Mutating a nanobody against a DUF86 protein

Our target is a DUF86 domain-containing protein from Bacillota.

Target sequence: MVKAEVLRKRLEQMNASLNKIKRYKDISLDEFISDDIIQDVVEYNLFIAINMMADIATHIVIDEQLGSVNSMGDAFEILCQKGYISKEEVSLYKNMIGFRNILSHEYVKINKELVYSVAKNNIVDFQKFILFVHENFM

Starting nanobody sequence: ELQLVESGGGLVQAGGSLTVSCAASGRTFSILLMGWSRQAPGKERELVAVILGDVLTGYADTVKGRFTISRDNAKNTLYLQMNSLKPEDTAMYYCAAYRRDNLDEEYWGQGTQVTVSG

Structure prediction before any mutation:
């Protein structure tokens, strides 16, 4: 139906972006810091993945009539309150939204090390969200 | 205005442990990102650890597994637990923060000295 097709398109965009990031899974921090093209690829694709995740969560909450969404983080809180995801997952997803806001700030040196850490360590968390959506709403 | 004050630095023997802390104060702020950087004499400042919110952390390769960044539940105090200290960890340790409502502004403390002797 229209709901499933909208989710599928966003999940495809998430997966495509995650795959581009994974090309750099073996890069060192020093290599990442010294190469602004790699930084741009990773940062852009993290930004896309987070936006798609938030859009999917919002769409689910609205289409399943679970509550009102006023901010990007509201959808994850509602999914938790309804028993779909854990409090730990909510905390992570909301912190990813905060991280997305940092991705646009090029003067923040700390930003690049955090980007590297998320790219190395947190791809699995996006994949778990994708699986969650497939198992429960597809 | 957001102010950062580091403390807990000192002299410690190699193999020892030390915790440094950073107290954040200010009337109107919500801090999104905090971190520790260090600068040894004659070297450039380098990132040590970073925390976003209370969950997402990152570490320099040189400290991974030995250092732990954490943040008080009140979100106004940042910690760095340093274990298995080495002489090369000797540096001035600086706290940094970025507010949720103004990520263009970077706040730094004055630093706390950590000296590791053999």
């Amino acid at each position: 139906m229209v709901k499933a097709e909208v989710l599928r398109k966003r999940l495809e965009q998430m997966n495509a972006s995650l795959n581009k990031i994974k090309r750099y899974k073996d890069i060192s921090l020093d290599e990442f810091i010294s190469d602004d093209i790699i930084q741009d690829v990773v940062e852009y694709n993290l930004f896309i993945a987070i936006n798609m995740m938030a859009d999917i969560a919002t769409h689910i909450v609205i289409d399943e009539q679970l509550g009102s969404v006023n901010s990007m983080g509201d959808a994850f809180e509602i999914l938790c309150q309804k028993g779909y995801i854990s409090k730990e997952e909510v905390s992570l997803y909301k912190n990813m939204i905060g991280f997305r806001n940092i991705l646009s700030h090029e003067y923040v040196k700390i930003n690049k090390e955090l980007v590297y850490s998320v790219a190395k360590n947190n791809i699995v968390d996006f994949q778990k969200f994708i699986l969650f959506v497939h198992e429960n709403f597809m | 205005e957001l102010q950062l004050v580091e403390s807990g630095g000192g002299l410690v023997q190699a193999g020892g442990s030390l915790t440094v802390s950073c107290a954040a104060s200010g009337r109107t702020f919500s801090i999104l990102l905090m971190g520790w950087s260090r600068q040894a004499p004659g070297k450039e400042r380098e990132l040590v650890a970073v925390i976003l919110g209370d969950v997402l952390t990152g570490y320099a390769d040189t400290v991974k597994g030995r250092f732990t960044i954490s943040r008080d539940n009140a979100k106004n105090t940042l910690y760095l637990q340093m274990n298995s200290l080495k002489p090369e960890d000797t540096a001035m340790y600086y706290c940094a923060a970025y507010r949720r409502d103004n990520l263009d502004e970077e706040y730094w403390g004055q630093g706390t000295q950590v000296t590791v002797s053999g």

The structures and binding changes we discuss all come from a computational model, not from measurements.

We begin with L to D at position 32, in the nanobody's CDR1, numbering each chain sequentially. The leucine rests against target G98 and I102. With the starting design as the baseline, the mutation lowers predicted affinity. The model cannot place the variant reliably, but a likely problem is that a charge gives up water to sit on a nonpolar patch. We keep the leucine.

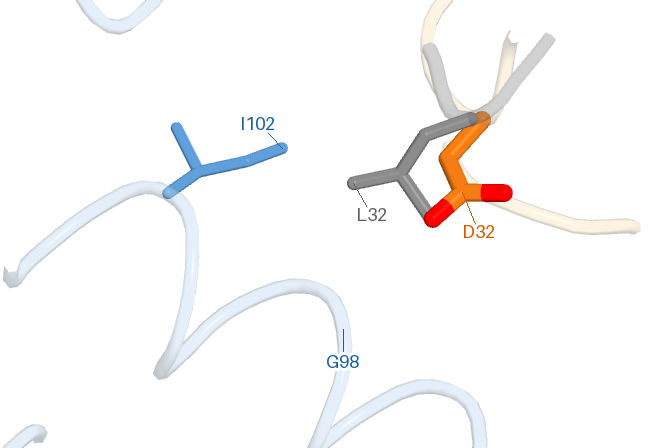
L to D at position 32, with the old side chain in gray, the new one in orange, and target G98 and I102 in blue. Only one of the repeated predictions is pictured each time, with dashes for its possible hydrogen bonds; the text follows the consensus of the predictions, so the two can differ.

Next comes V to E at position 50, in CDR2, where the valine touches target I110 and L114. In summary, a predicted setback. No dependable binding arrangement emerges, and we can only infer that glutamate is too long or too polar for these hydrophobic neighbors.

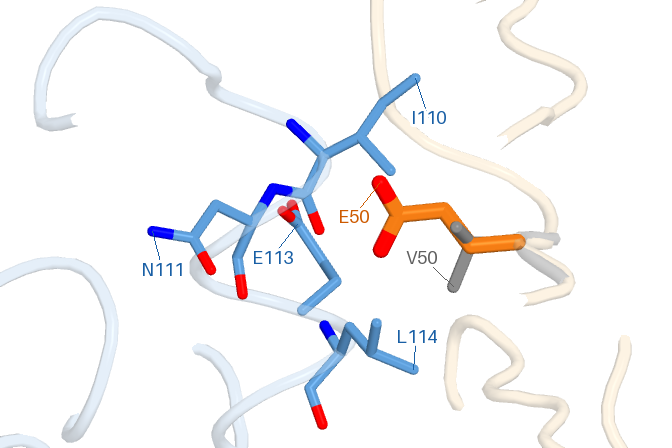
V to E at position 50, overlaid on the earlier pose, with target I110, N111, E113 and L114.

Now take D to M at position 54, where the CDR2 aspartate hydrogen-bonds to target N95. We would expect this variant to bind more weakly than the starting design. Its placement is uncertain, though methionine is presumably a poor substitute for a carboxylate accepting a hydrogen bond.

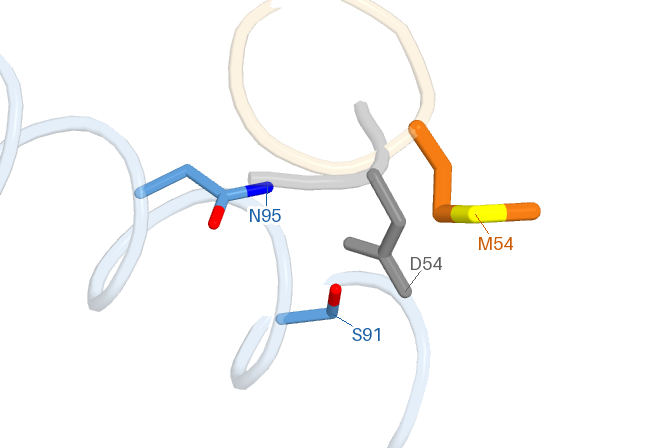
D to M at position 54, with target S91 and N95.

This round pairs G to H at position 53 with L to H at position 103. The glycine grazes target N95, while the CDR3 leucine lies against target I102 and H105. Together, the mutations lower predicted affinity, and the model settles on no clear complex. Crowding at 53 or lost hydrophobic packing at 103 could be responsible, and we cannot separate them.

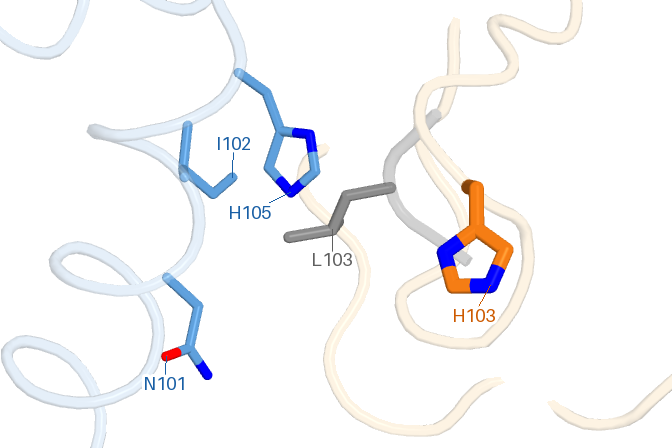
L to H at position 103, overlaid on the earlier pose, with target N101, I102 and H105.

We return to the aspartate that bonds to target N95, with D to K at position 54. The computed verdict is a setback, with no trustworthy pose. Since both a neutral and a positive long side chain fare worse, this spot seems to suit a short hydrogen-bond acceptor.

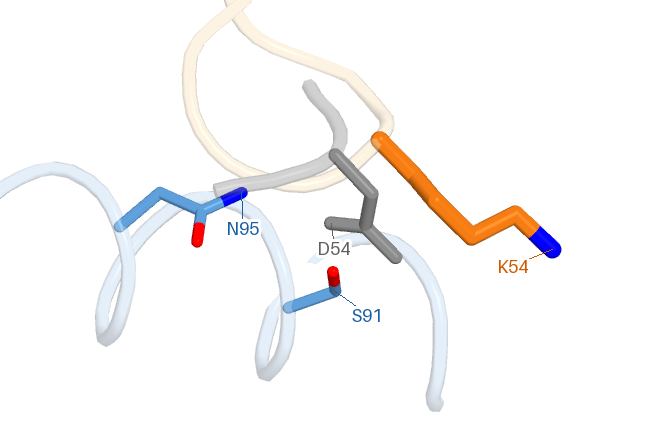
D to K at position 54, with target S91 and N95.

Consider R to E at position 100, a CDR3 residue with no lasting contact with the target. We would expect this variant to bind more tightly than the starting design. The glutamate makes no lasting contact either, so contacts do not explain the gain, though longer-range electrostatics might. We carry E100 forward in the best design so far.

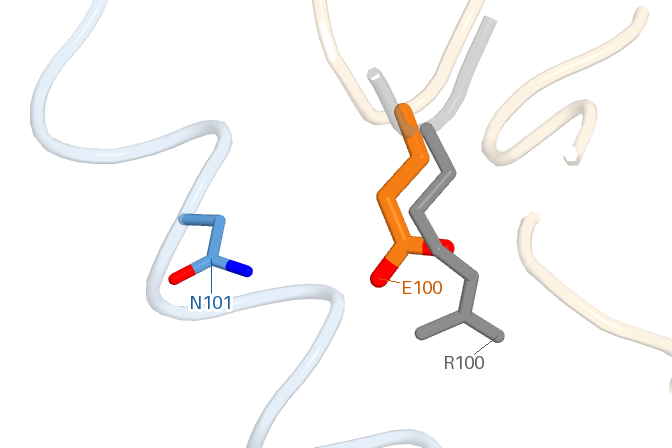
R to E at position 100, with target N101.

Next is D to I at position 104, where the CDR3 aspartate hydrogen-bonds to target H105. Against the best design so far, the mutation lowers predicted affinity. Isoleucine trades that bond for packing against target H105 and Y107, which apparently does not repay the loss of an acidic group.

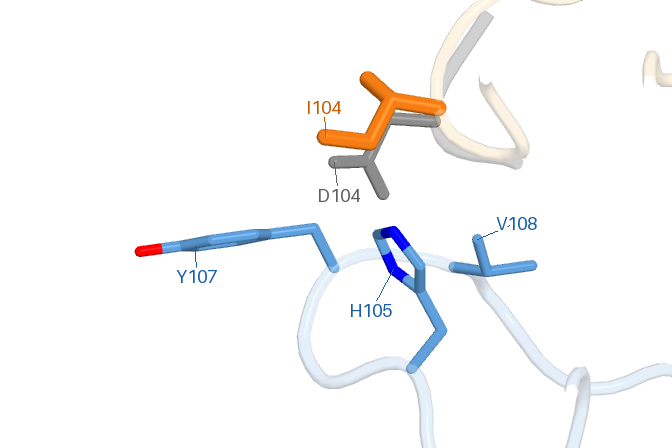
D to I at position 104, with target H105, Y107 and V108.

Back in CDR2, we have L to R at position 56. The leucine nestles against target N95, M96 and F99. In summary, a large predicted setback. The variant cannot be placed with confidence, but methionine and phenylalanine would probably make a poor home for a long, charged side chain.

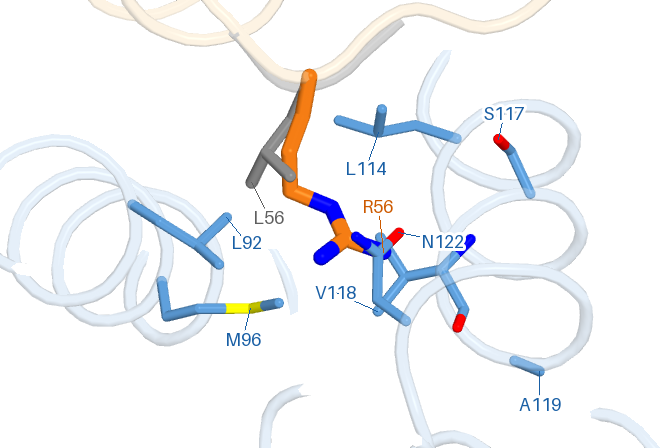
L to R at position 56, overlaid on the earlier pose, with target residues including L92, M96, L114 and V118.

Now comes E to W at position 106, a CDR3 glutamate that has no consistent partner on the target. We would expect this variant to bind far more weakly than the best design so far. It has no reliable pose, and the contacts offer no explanation.

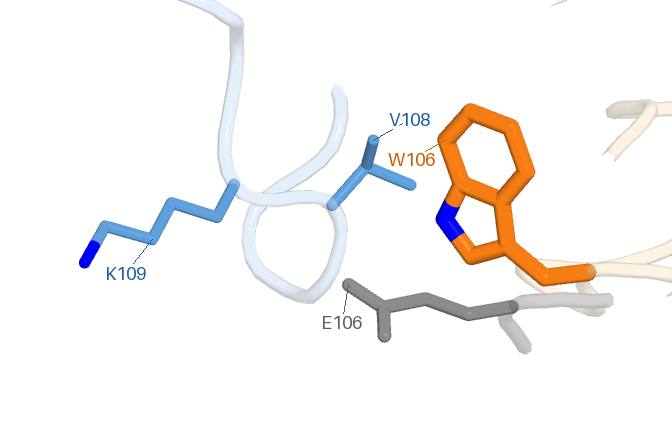
E to W at position 106, with target V108 and K109.

This round combines L to H at position 52 with G to I at position 58. The leucine reaches target N95, G98, F99, I102 and L114, and the glycine just brushes target E113, L114 and S117. The pair sharply lowers predicted affinity and leaves the binding geometry unresolved. Histidine may disturb a largely hydrophobic contact, and isoleucine may lack room, but neither can be blamed alone.

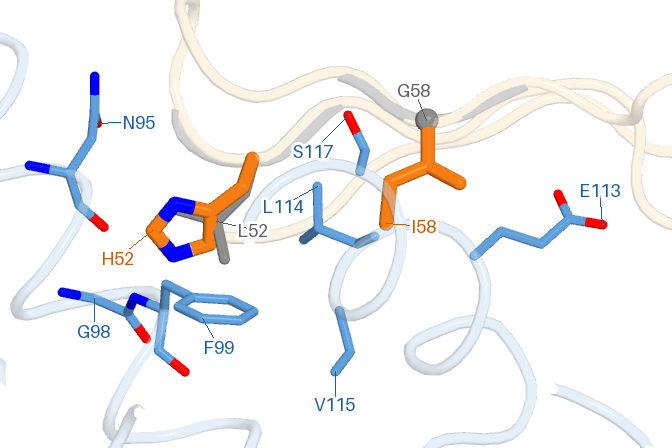
L to H at position 52 and G to I at position 58, overlaid on the earlier pose, with target residues including N95, F99, L114 and S117.

Then we have E to R at position 106, again replacing the glutamate with no regular target contact. The computed verdict is a large setback, with no convincing pose. As tryptophan also fares badly, the glutamate may help indirectly, through its charge or the shape of CDR3, although the contacts cannot tell us.

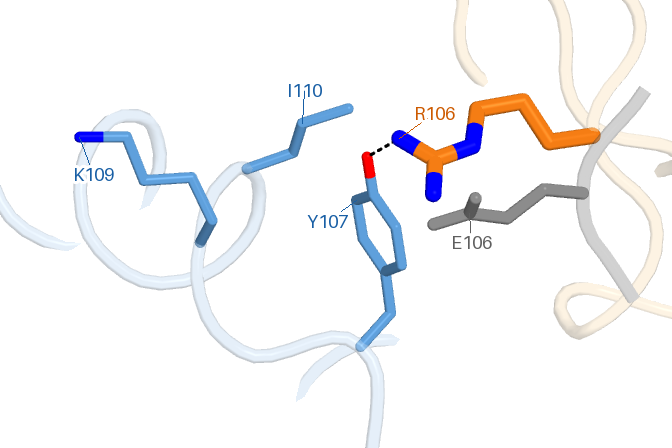
E to R at position 106, with target Y107, K109 and I110.

Take Y to R at position 98, in CDR3, where the tyrosine leans on target I110. We would expect this variant to bind far more tightly than the best design so far. The arginine lies against target V108 instead, and nanobody V50 loses its contact with target L114. A flexible side chain may let the interface settle differently, but these contacts hardly explain so large a gain. We carry R98 forward alongside E100.

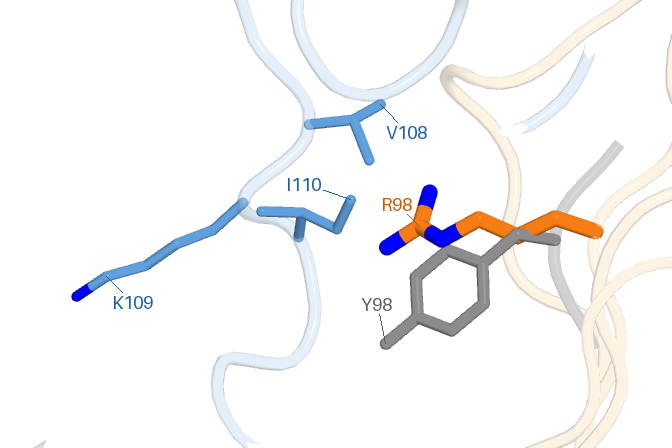
Y to R at position 98, with target V108, K109 and I110.

Next, V to S at position 55 comes with D to E at position 104. The valine touches target N95, and the aspartate hydrogen-bonds to target H105. With the best design so far as the baseline, the pair raises predicted affinity. Serine now hydrogen-bonds to N95, while glutamate exchanges the bond to H105 for packing against H105 and Y107. A hydroxyl plausibly suits the asparagine, and glutamate reaches the same rings as isoleucine did while keeping the charge. We cannot divide the credit, and both mutations go forward.

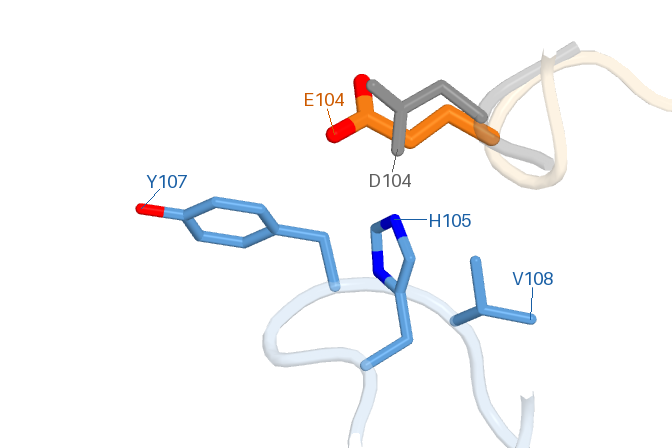
D to E at position 104, with target H105, Y107 and V108.

Now consider V to Q at position 50. In the current design, this valine sits against target N111 and L114. In summary, a large predicted setback. Glutamine touches and hydrogen-bonds to N111 but leaves L114. Nanobody L47 shifts from target E113 to N111, and nanobody D54 loses a hydrogen bond it had acquired to target S91. Together with the earlier glutamate, this suggests that a compact nonpolar fit matters more here than an added hydrogen bond.

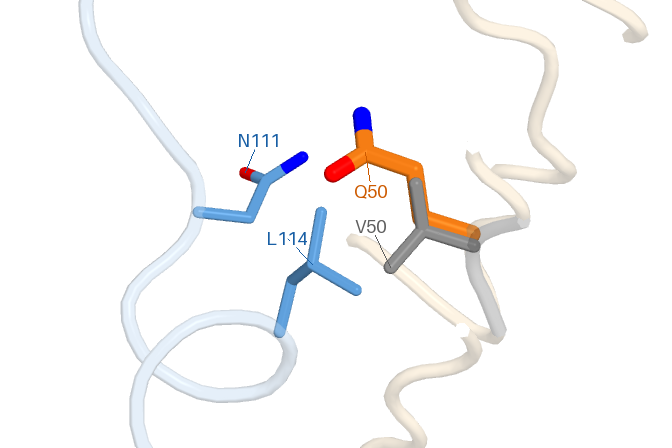
V to Q at position 50, with target N111 and L114.

We move to G to K at position 58, where the glycine skims target E113, L114 and S117. We would expect far weaker binding than with the best design so far. The model finds no secure placement, perhaps because the nanobody passes too close to this target helix to fit a lysine.

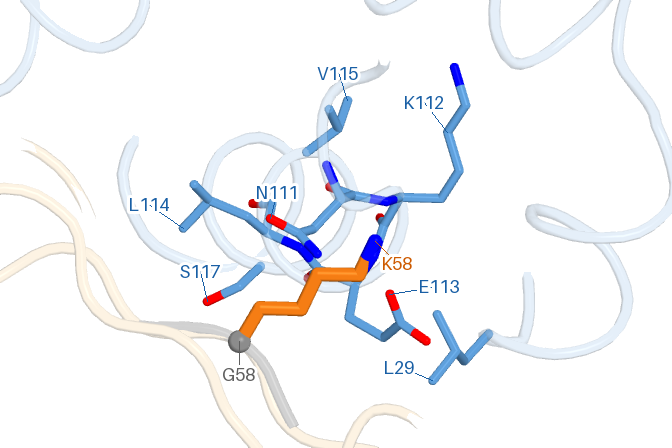
G to K at position 58, overlaid on the earlier pose, with target residues including E113, L114 and S117.

Here is G to S at position 53, whose glycine makes only glancing contact with target N95. The mutation greatly lowers predicted affinity. Serine packs against N95 and hydrogen-bonds to it, but nanobody L52 loses target N95 and G98, and nanobody D54 loses its bond to target S91. Glycine probably allows a loop shape that seats its neighbors, which would also fit the earlier round with histidine here.

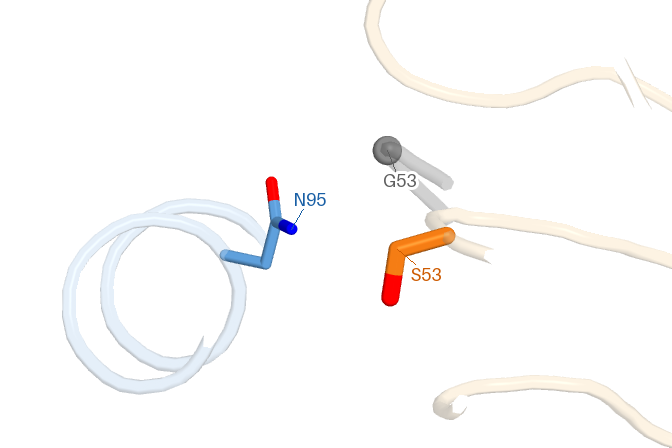
G to S at position 53, with target N95.

This round joins L to E at position 32 with E to Y at position 104. The leucine contacts target G98 and I102, and the glutamate contacts target H105 and Y107. The computed verdict is a setback. The new E32 only grazes target G98, F99 and I102, while Y104 keeps both partners and adds target V108. Meanwhile, nanobody L33 loses target I102, and nanobody R98 loses V108. An acid at 32 may again be unwelcome, or tyrosine may displace the arginine, but this round isolates neither.

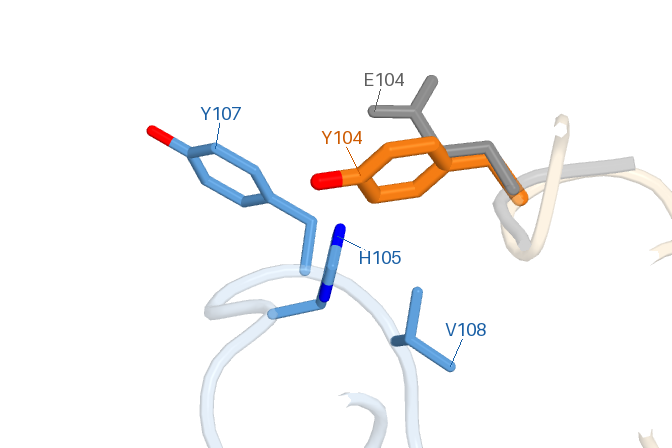
E to Y at position 104, with target H105, Y107 and V108.

Now take G to L at position 58, replacing the glycine that lightly touches target E113, L114 and S117. We would expect this variant to bind far more weakly than the best design so far. Leucine packs against E113, but nanobody L47, V50 and D61 lose their contacts with target E113, N111 and L29, respectively. With lysine, leucine and the paired isoleucine all faring badly, bulk is the likely common problem.

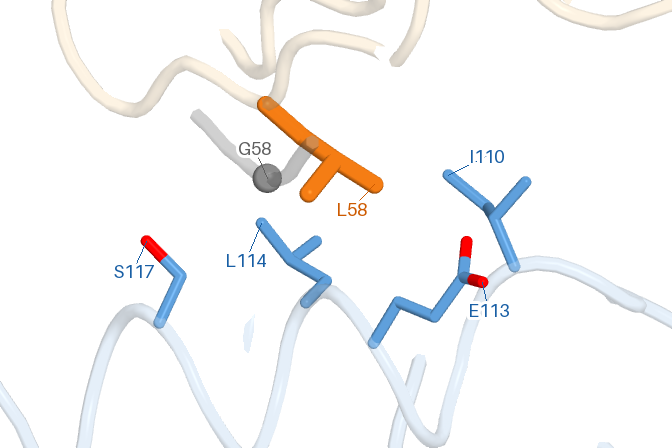
G to L at position 58, with target I110, E113, L114 and S117.

The best design overall therefore carries V to S at position 55, Y to R at position 98, R to E at position 100 and D to E at position 104. It is predicted to bind far better than the start, and its interface is modelled with confidence.

Final nanobody sequence: ELQLVESGGGLVQAGGSLTVSCAASGRTFSILLMGWSRQAPGKERELVAVILGDSLTGYADTVKGRFTISRDNAKNTLYLQMNSLKPEDTAMYYCAARREDNLEEEYWGQGTQVTVSG

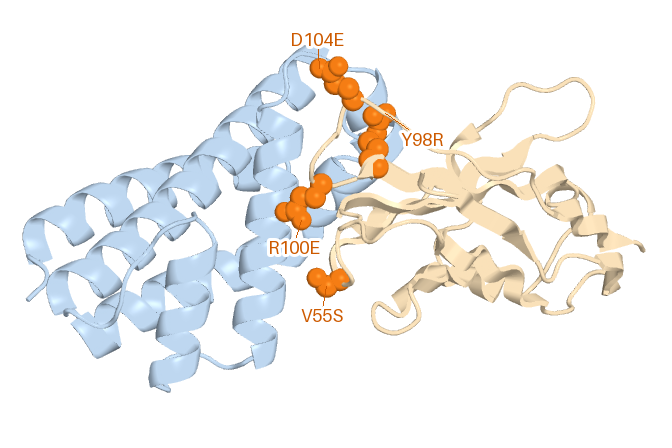
The whole final complex, with the target in pale blue, the nanobody in pale orange and the side chains that differ from the start as orange spheres.

So what does this target want from a binder? The predictions favor a nonpolar center, with nanobody L32, L33, V50, L52 and L56 covering the helical surface around target M96, G98, F99, I102 and L114. Beside it they favor short polar side chains, with D54 bonding to target S91 and N95, and S55 to N95, while the backbone of nanobody T57 bonds to target S117. In CDR3, they favor R98 against target V108, L103 against target I102 and H105, and an acid at 104 beside target H105 and Y107, though S55 and E104 are supported only as a pair. Glutamates at 100 and 106 are also preferred, for reasons the contacts leave open.

The predictions argue against putting charged or polar groups into the nonpolar center, giving up the acids at 54, 104 and 106, or adding side chains to the glycines at 53 and 58. At 50, 53 and 58, they favor a small residue that leaves its neighbors seated over a larger one that makes a new contact of its own.